# Minibinder design against an Immunity protein 35 domain

The target is the Immunity protein 35 domain-containing protein from Streptomycetaceae.

Target sequence: MTITMEDLRAGVERIAARLDGVERRDLVGFAASYELRPYLEVHDGVAHWILGERSDVLDRRTTRDLDEALYWAAREATRPLSWRRQAARHHLRPPGREPGREPGHPARIVALAEQAALLRGLDPAWGRRFLAELPTEHPGVPAAEVAACLADRPAD

Starting binder: MDEELDEEMLEVLRDIFKRYPKISVDGAYFLFKVELEEKGLFNERRTRRLFKKFIKVRKKAQQ

Computed backbone of the complex, before any changes:
Amino acid sequence: MTITMEDLRAGVERIAARLDGVERRDLVGFAASYELRPYLEVHDGVAHWILGERSDVLDRRTTRDLDEALYWAAREATRPLSWRRQAARHHLRPPGREPGREPGHPARIVALAEQAALLRGLDPAWGRRFLAELPTEHPGVPAAEVAACLADRPAD
Amino acid sequence: MDEELDEEMLEVLRDIFKRYPKISVDGAYFLFKVELEEKGLFNERRTRRLFKKFIKVRKKAQQ
Repeated sequence: MTITMEDLRAGVERIAARLDGVERRDLVGFAASYELRPYLEVHDGVAHWILGERSDVLDRRTTRDLDEALYWAAREATRPLSWRRQAARHHLRPPGREPGREPGHPARIVALAEQAALLRGLDPAWGRRFLAELPTEHPGVPAAEVAACLADRPAD
Repeated sequence: MDEELDEEMLEVLRDIFKRYPKISVDGAYFLFKVELEEKGLFNERRTRRLFKKFIKVRKKAQQ
């Protein structure tokens, strides 16, 4: 199976259409820019995820799996969106207590739970993957507390 | 004053990697921006420049 740029653009468009409140700047790009912003390229049927600007590449990941490339795109888009949603809620409530105490969870925990919920809504497998990645990607964050916070969320 | 500001921002970034040693580079950049905004230290150009420098040094140290 050969990934094309059209596959990536169409997939990112579908992701964006399903994320209420997402902004253009939240989405991955498709070419290097003057901003340090993630973008996707295709070379020989392989998707390249690149964090960089013009000549400065800080990170590069590759995949032949369109679903994986689109997971990366969805994770990037949901990160700033989940943070904004968490911040909007936090601004309207008193600060919570220490982690693991009522009435609230720390902002980082709430943001990660929100991100997991958004990814789950796009694709249940992506939600599960995000949660499974937490111990590796966020080892200082209590993954059980993220899961508890996610379970406490009202139904959308 | 610029040198002192740079050091304060770099401390934020060092602390992020201390707390989250396996964080992805894109995740670290996002968190760096968020934490700088919370501290009133965010400046887009300076933030980007310091982050790039830090990551390049860190990658060399990991080789």

All structures and outcomes here are computed predictions, and none has been tested experimentally.

## Contacts around the target's strands and T136

Trial 1 makes I55->K + K59->R in the binder, a predicted loss against the starting design, which remains the baseline. Binder I55 originally rests on target L58, while binder K59 hydrogen-bonds to that leucine's backbone and pairs with target D59. The variant cannot be placed reliably. A charge may suit the leucine poorly, but either mutation could be responsible.

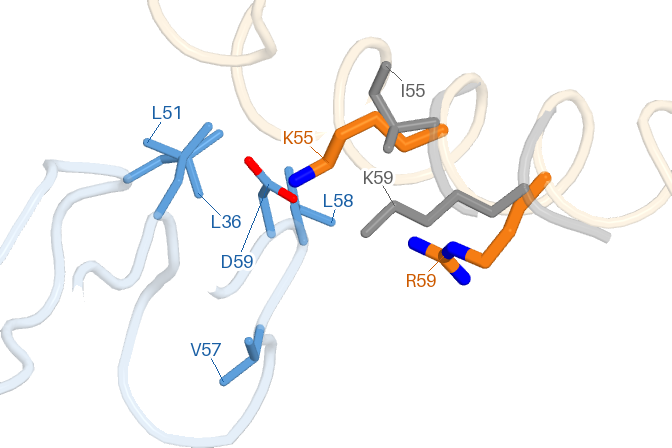
I55->K + K59->R overlaid on the baseline pose near target L58 and D59, with old side chains gray, new ones orange and target residues blue. These views use one predicted model apiece and draw its polar contacts as dashes; the text counts only contacts that most of the models share.

Trial 2, V25->T, is predicted to bind more weakly. The valine, on binder helix 2, sits against target L51 and D59. Threonine is similar in size, so its hydroxyl probably disfavors this partly nonpolar site, though the variant's pose is too uncertain to show that.

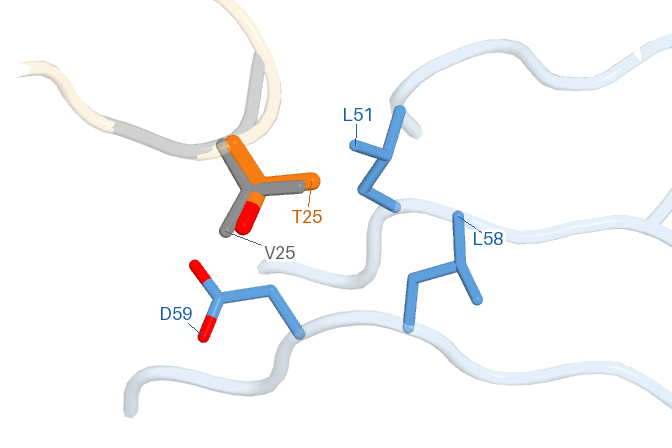
V25->T overlaid on the baseline pose beside target L51, L58 and D59.

In trial 3, K22->H + I55->K is expected to hurt. Binder K22 reaches from a loop to target T136 in the baseline, and no dependable pose emerges for the variant. I55->K has now appeared in two losses, which casts suspicion on it without isolating it.

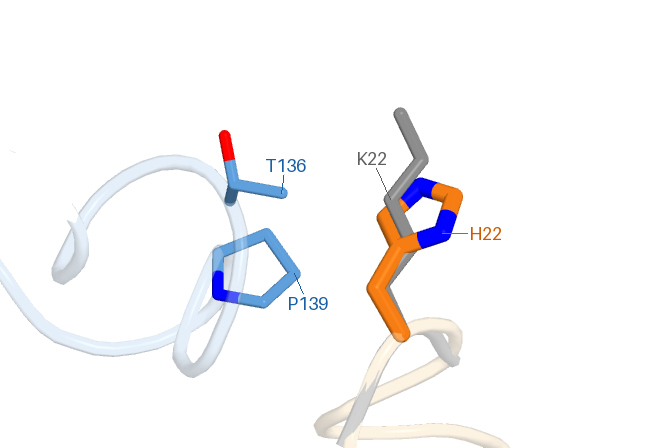
K22->H overlaid on the baseline pose near target T136 and P139.

## Helix 2 and the target's arginines

Trial 4 introduces G27->D, a predicted gain. The glycine on helix 2 only grazes target R79, whereas aspartate forms salt bridges with target R75 and R79 and lies against H138. Pairing with these arginines appears to outweigh both the nearby negative charge of target E137 and the lost contact between binder P21 and target P139. D27 joins the baseline.

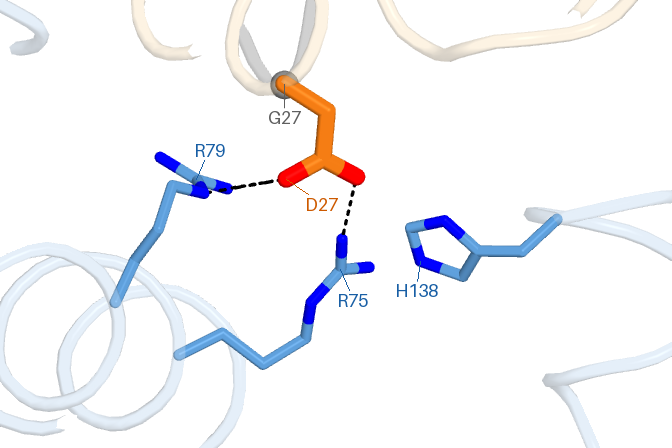
G27->D with target R75, R79 and H138.

With R19->E + E38->K + F51->Y in trial 5, predicted binding is weaker. On binder helix 1, R19 hydrogen-bonds to the backbone of target G100 and R101, while its replacement merely brushes target G140. Binder position 38 loses its contact with target P99, and the new tyrosine keeps the contact with target L58. The lost interactions could explain the result, but their shares are unknown.

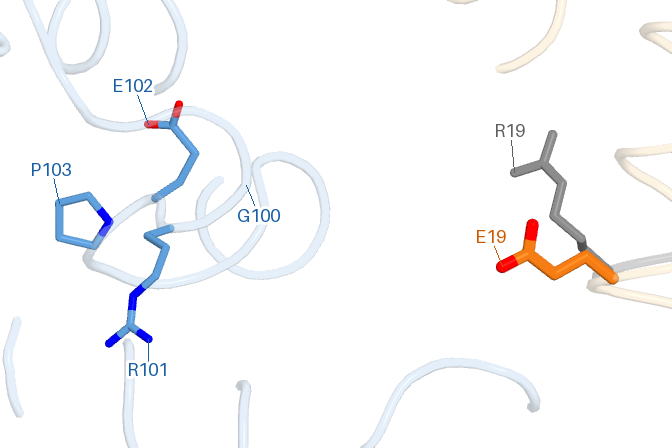
R19->E with target G100, R101, E102 and P103.

Trial 6, S24->D + F30->I, brings a large predicted loss. Binder F30 normally lies across target R79, P80 and W83, and binder loop residue S24 lightly touches target R61, R75 and E137. The variant has no reliable placement. A shorter, branched isoleucine may cover the ring's site poorly, and the added charge at 24 may also contribute.

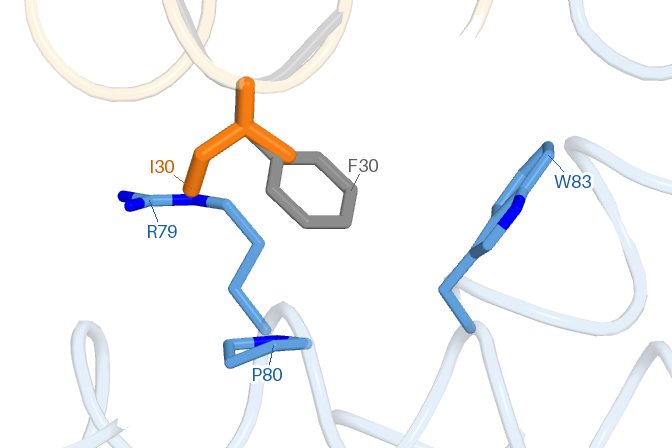
F30->I overlaid on the baseline pose against target R79, P80 and W83.

S24->T alone, in trial 7, leaves predicted binding about the same and is not kept. Threonine skims target R61, R75 and E137 just as serine does, so the extra methyl group seems to add little.

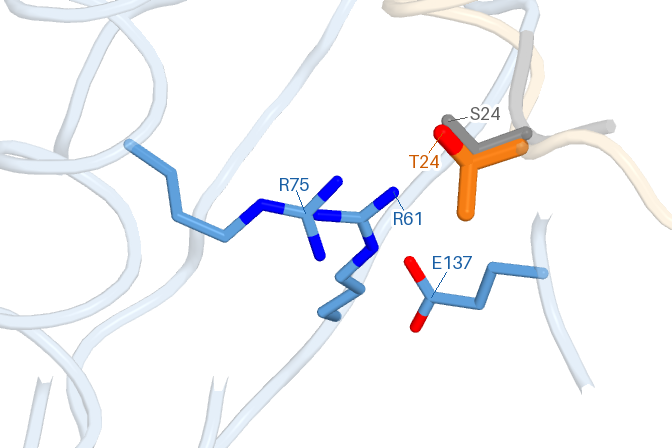
S24->T with target R61, R75 and E137.

Trial 8 combines F30->M + K39->L and is predicted to bind more weakly. Methionine still meets target R79, P80 and W83, and leucine trades proximity to the like-charged target R101 for contact with target R97. Some contacts appear elsewhere, but binder D27 loses its bridge to target R75, and binder Y20 its hydrogen bond to target R108. Together with trial 6, this suggests that a flat ring suits the proline and tryptophan surface, although neither trial changes F30 alone.

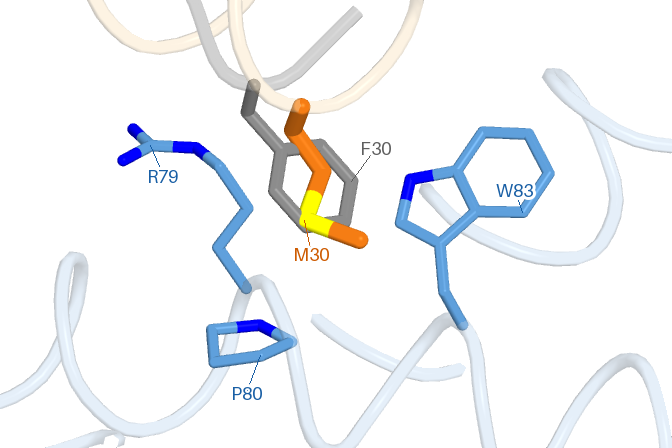
F30->M against target R79, P80 and W83.

For trial 9, S24->T + K39->R, the prediction is essentially unchanged, and the baseline stays. Threonine again makes only glancing contacts, and the arginine on helix 2 finds no steady partner. New contacts from binder K22 to target P139 and binder K52 to target L58 bring no evident benefit.

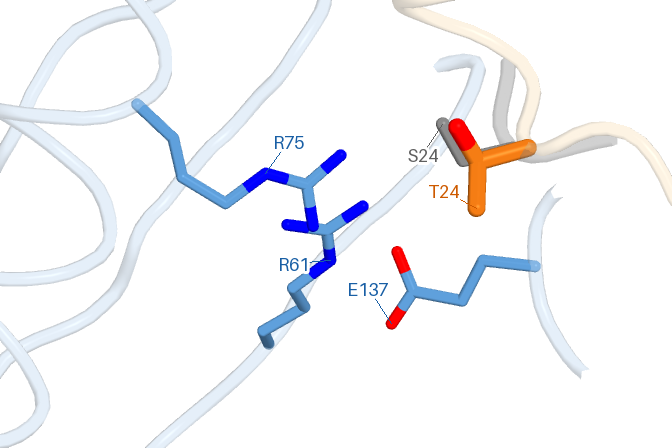
S24->T beside target R61, R75 and E137.

Trial 10, V25->I + D26->S, is predicted to bind more tightly. Binder D26 bridges to target R61 and R79 but also sits near the acidic D59 and E76 of the target. Serine keeps the contact with target W49 and hydrogen-bonds to E76 and R79, so a neutral hydroxyl may fit these mixed charges better. Isoleucine retains target L51 and reaches L58 in place of D59. Either could account for the gain, and both are carried forward.

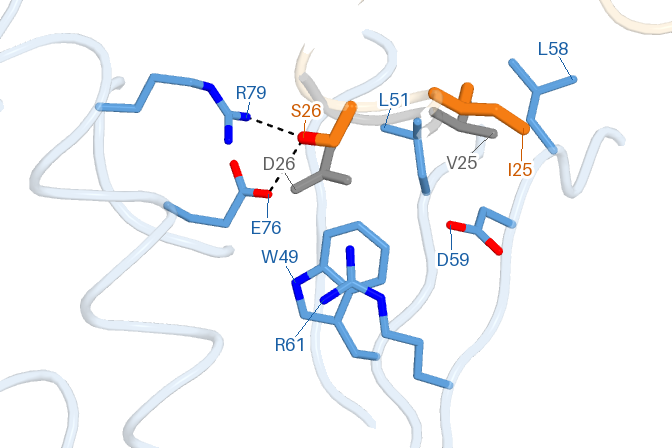
V25->I + D26->S among target W49, L51, L58, D59, R61, E76 and R79.

## Helix 3 and the target's Y34 to L36 loop

In trial 11, R48->N makes no appreciable difference to predicted binding and is set aside. The arginine hydrogen-bonds to the backbone of target Y34, lies along E35 and L36, and bridges to E53. Asparagine keeps only the L36 contact, which suggests that those polar interactions are worth little on balance.

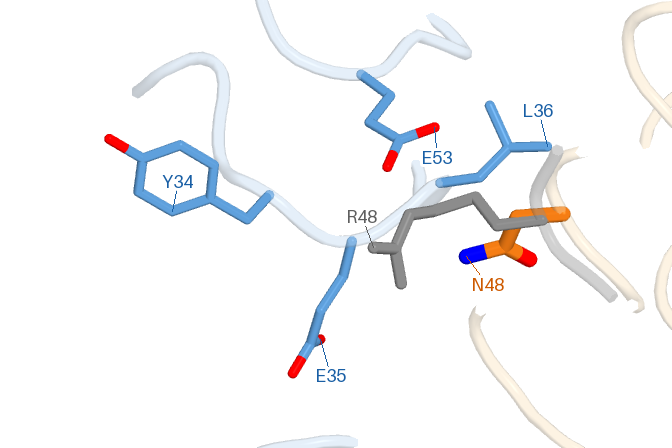
R48->N with target Y34, E35, L36 and E53.

Trial 12, E11->S + Y20->S + R48->K, is expected to help. Lysine preserves the bonds to target Y34 and E53 and lies against L36 and E53. In the binder loop, serine gives up the tyrosine's packing on target P103 and R108 for light contacts, while binder K22 regains target T136 and binder D27 settles against target H138. Binder position 11 has no steady contact in either form. The contacts single out no cause, and all three mutations enter the baseline.

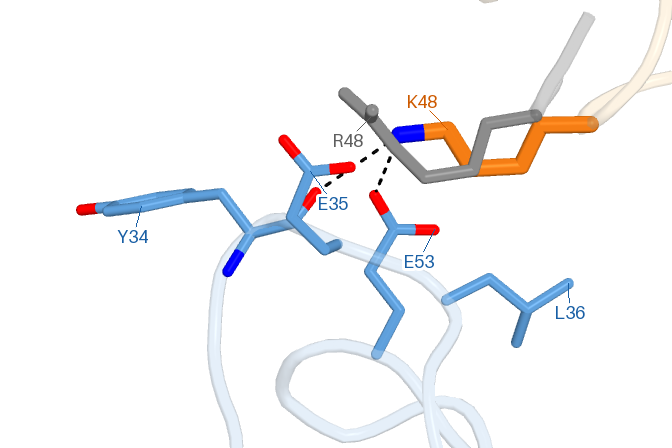
R48->K with target Y34, E35, L36 and E53.

## The target's leucine patch

Predicted binding is far weaker in trial 13, I25->D + V34->A. Aspartate forfeits the isoleucine's packing against target L51 and D59 and puts a negative charge beside that target aspartate. Alanine no longer reaches target W83. Helix 2 thus loses nonpolar contact at separate sites, and both may matter.

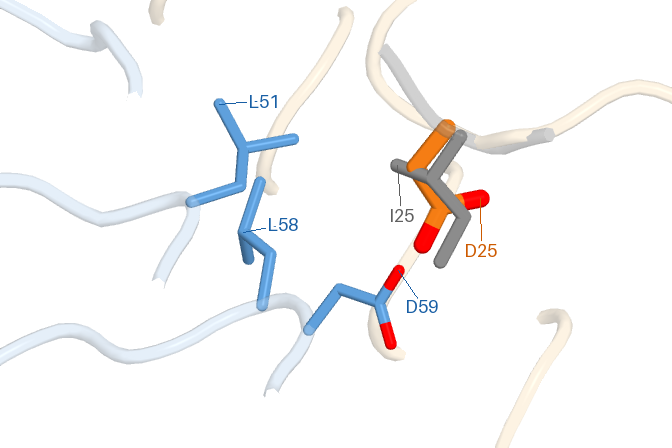
I25->D near target L51, L58 and D59.

Trial 14 makes Y29->I + F51->Q, a large predicted loss. Binder Y29 rests on target L36, but isoleucine only skims L36, L51 and L58. On helix 3, glutamine touches target L36 instead of L58, the phenylalanine's partner. Poorer nonpolar coverage of these leucines is a plausible cause.

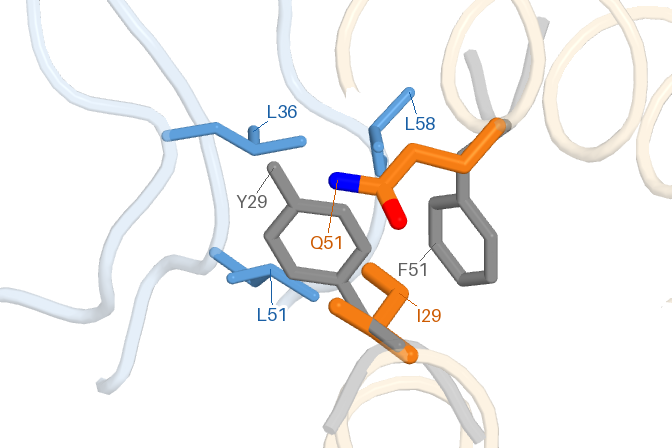
Y29->I + F51->Q around target L36, L51 and L58.

In trial 15, K18->E + I25->T is expected to hurt. Binder position 18 has no steady partner before or after, and threonine keeps the contacts with target L51 and D59, so the contacts alone do not explain the loss. It does agree with trial 2 in suggesting that position 25 prefers a nonpolar side chain.

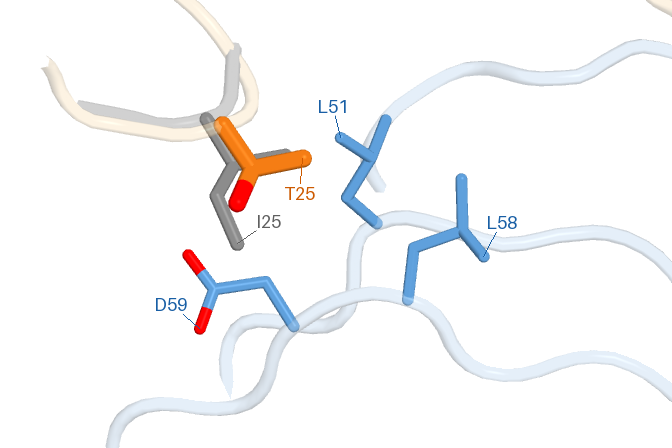
I25->T near target L51, L58 and D59.

## Contacts around target R108, H138 and L36

Trial 16, R19->E + Y29->L, gives stronger predicted binding, and both mutations join the baseline. Binder R19 by now bridges to target E102 but lies near the positive R108. Glutamate instead pairs with target R108, hydrogen-bonds to H105 and touches G140, while leucine preserves the contact with target L36. Charge matching may explain the gain, though neither mutation is isolated. R19->E was also part of the loss in trial 5, where it made no such bridge, so its value may depend on the surrounding sequence.

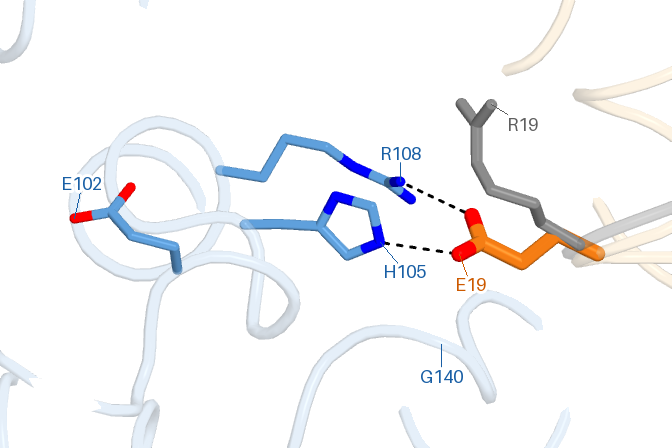
R19->E with target E102, H105, R108 and G140.

Trial 17, D27->Y + L29->I + F51->V, is predicted to bind much more weakly. Tyrosine lies against target R79, R108 and H138 but cannot form the aspartate's salt bridges. As in trial 14, isoleucine at 29 makes only faint contact, and position 51 moves from target L58 to L36. The binder also shifts, and its E19 loses target R108, so the damage cannot be assigned to one mutation.

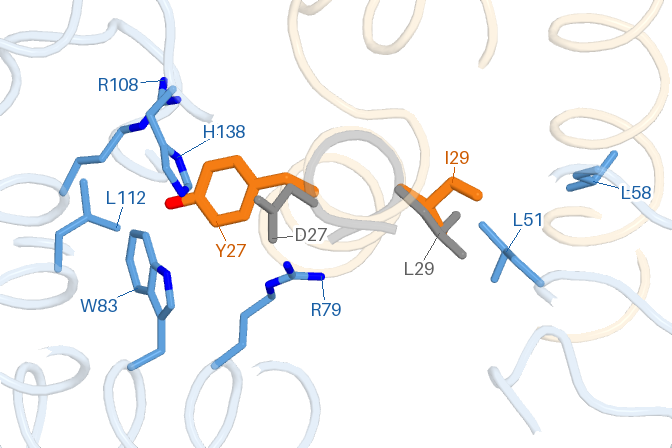
D27->Y + L29->I among target L51, L58, R79, W83, R108 and H138.

## The whole interface

The best design is the one from trial 16, which is predicted to bind far more tightly than the start. It carries E11->S + R19->E + Y20->S + V25->I + D26->S + G27->D + Y29->L + R48->K, and its interface is modelled with confidence.

Final binder: MDEELDEEMLSVLRDIFKESPKISISDALFLFKVELEEKGLFNERRTKRLFKKFIKVRKKAQQ

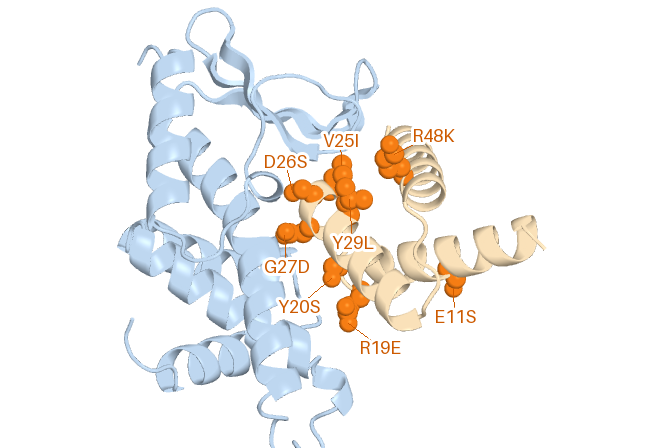
The final complex, with the target pale blue, the binder pale orange and side chains that differ from the start as orange spheres.

The predictions favor a binder whose helix 2 matches both the charged and the nonpolar parts of this target. The clearest evidence is for aspartate at binder position 27, facing target R75 and R79, and for a nonpolar residue at 25, against target L51. Combined mutations also support serine at 26 near target E76, leucine at 29 on target L36, phenylalanine at 30 and valine at 34 on target W83, and glutamate at 19 when it can reach target R108.

On helix 3, the favored design covers target L58 with binder F51 and I55 and offers lysines to target E53 and D56. Binder positions 24 and 48 tolerate some change. The predictions argue against polar or acidic residues at binder position 25 and, less directly, against isoleucine at 29, lysine at 55, and replacing D27 or either phenylalanine at 30 and 51.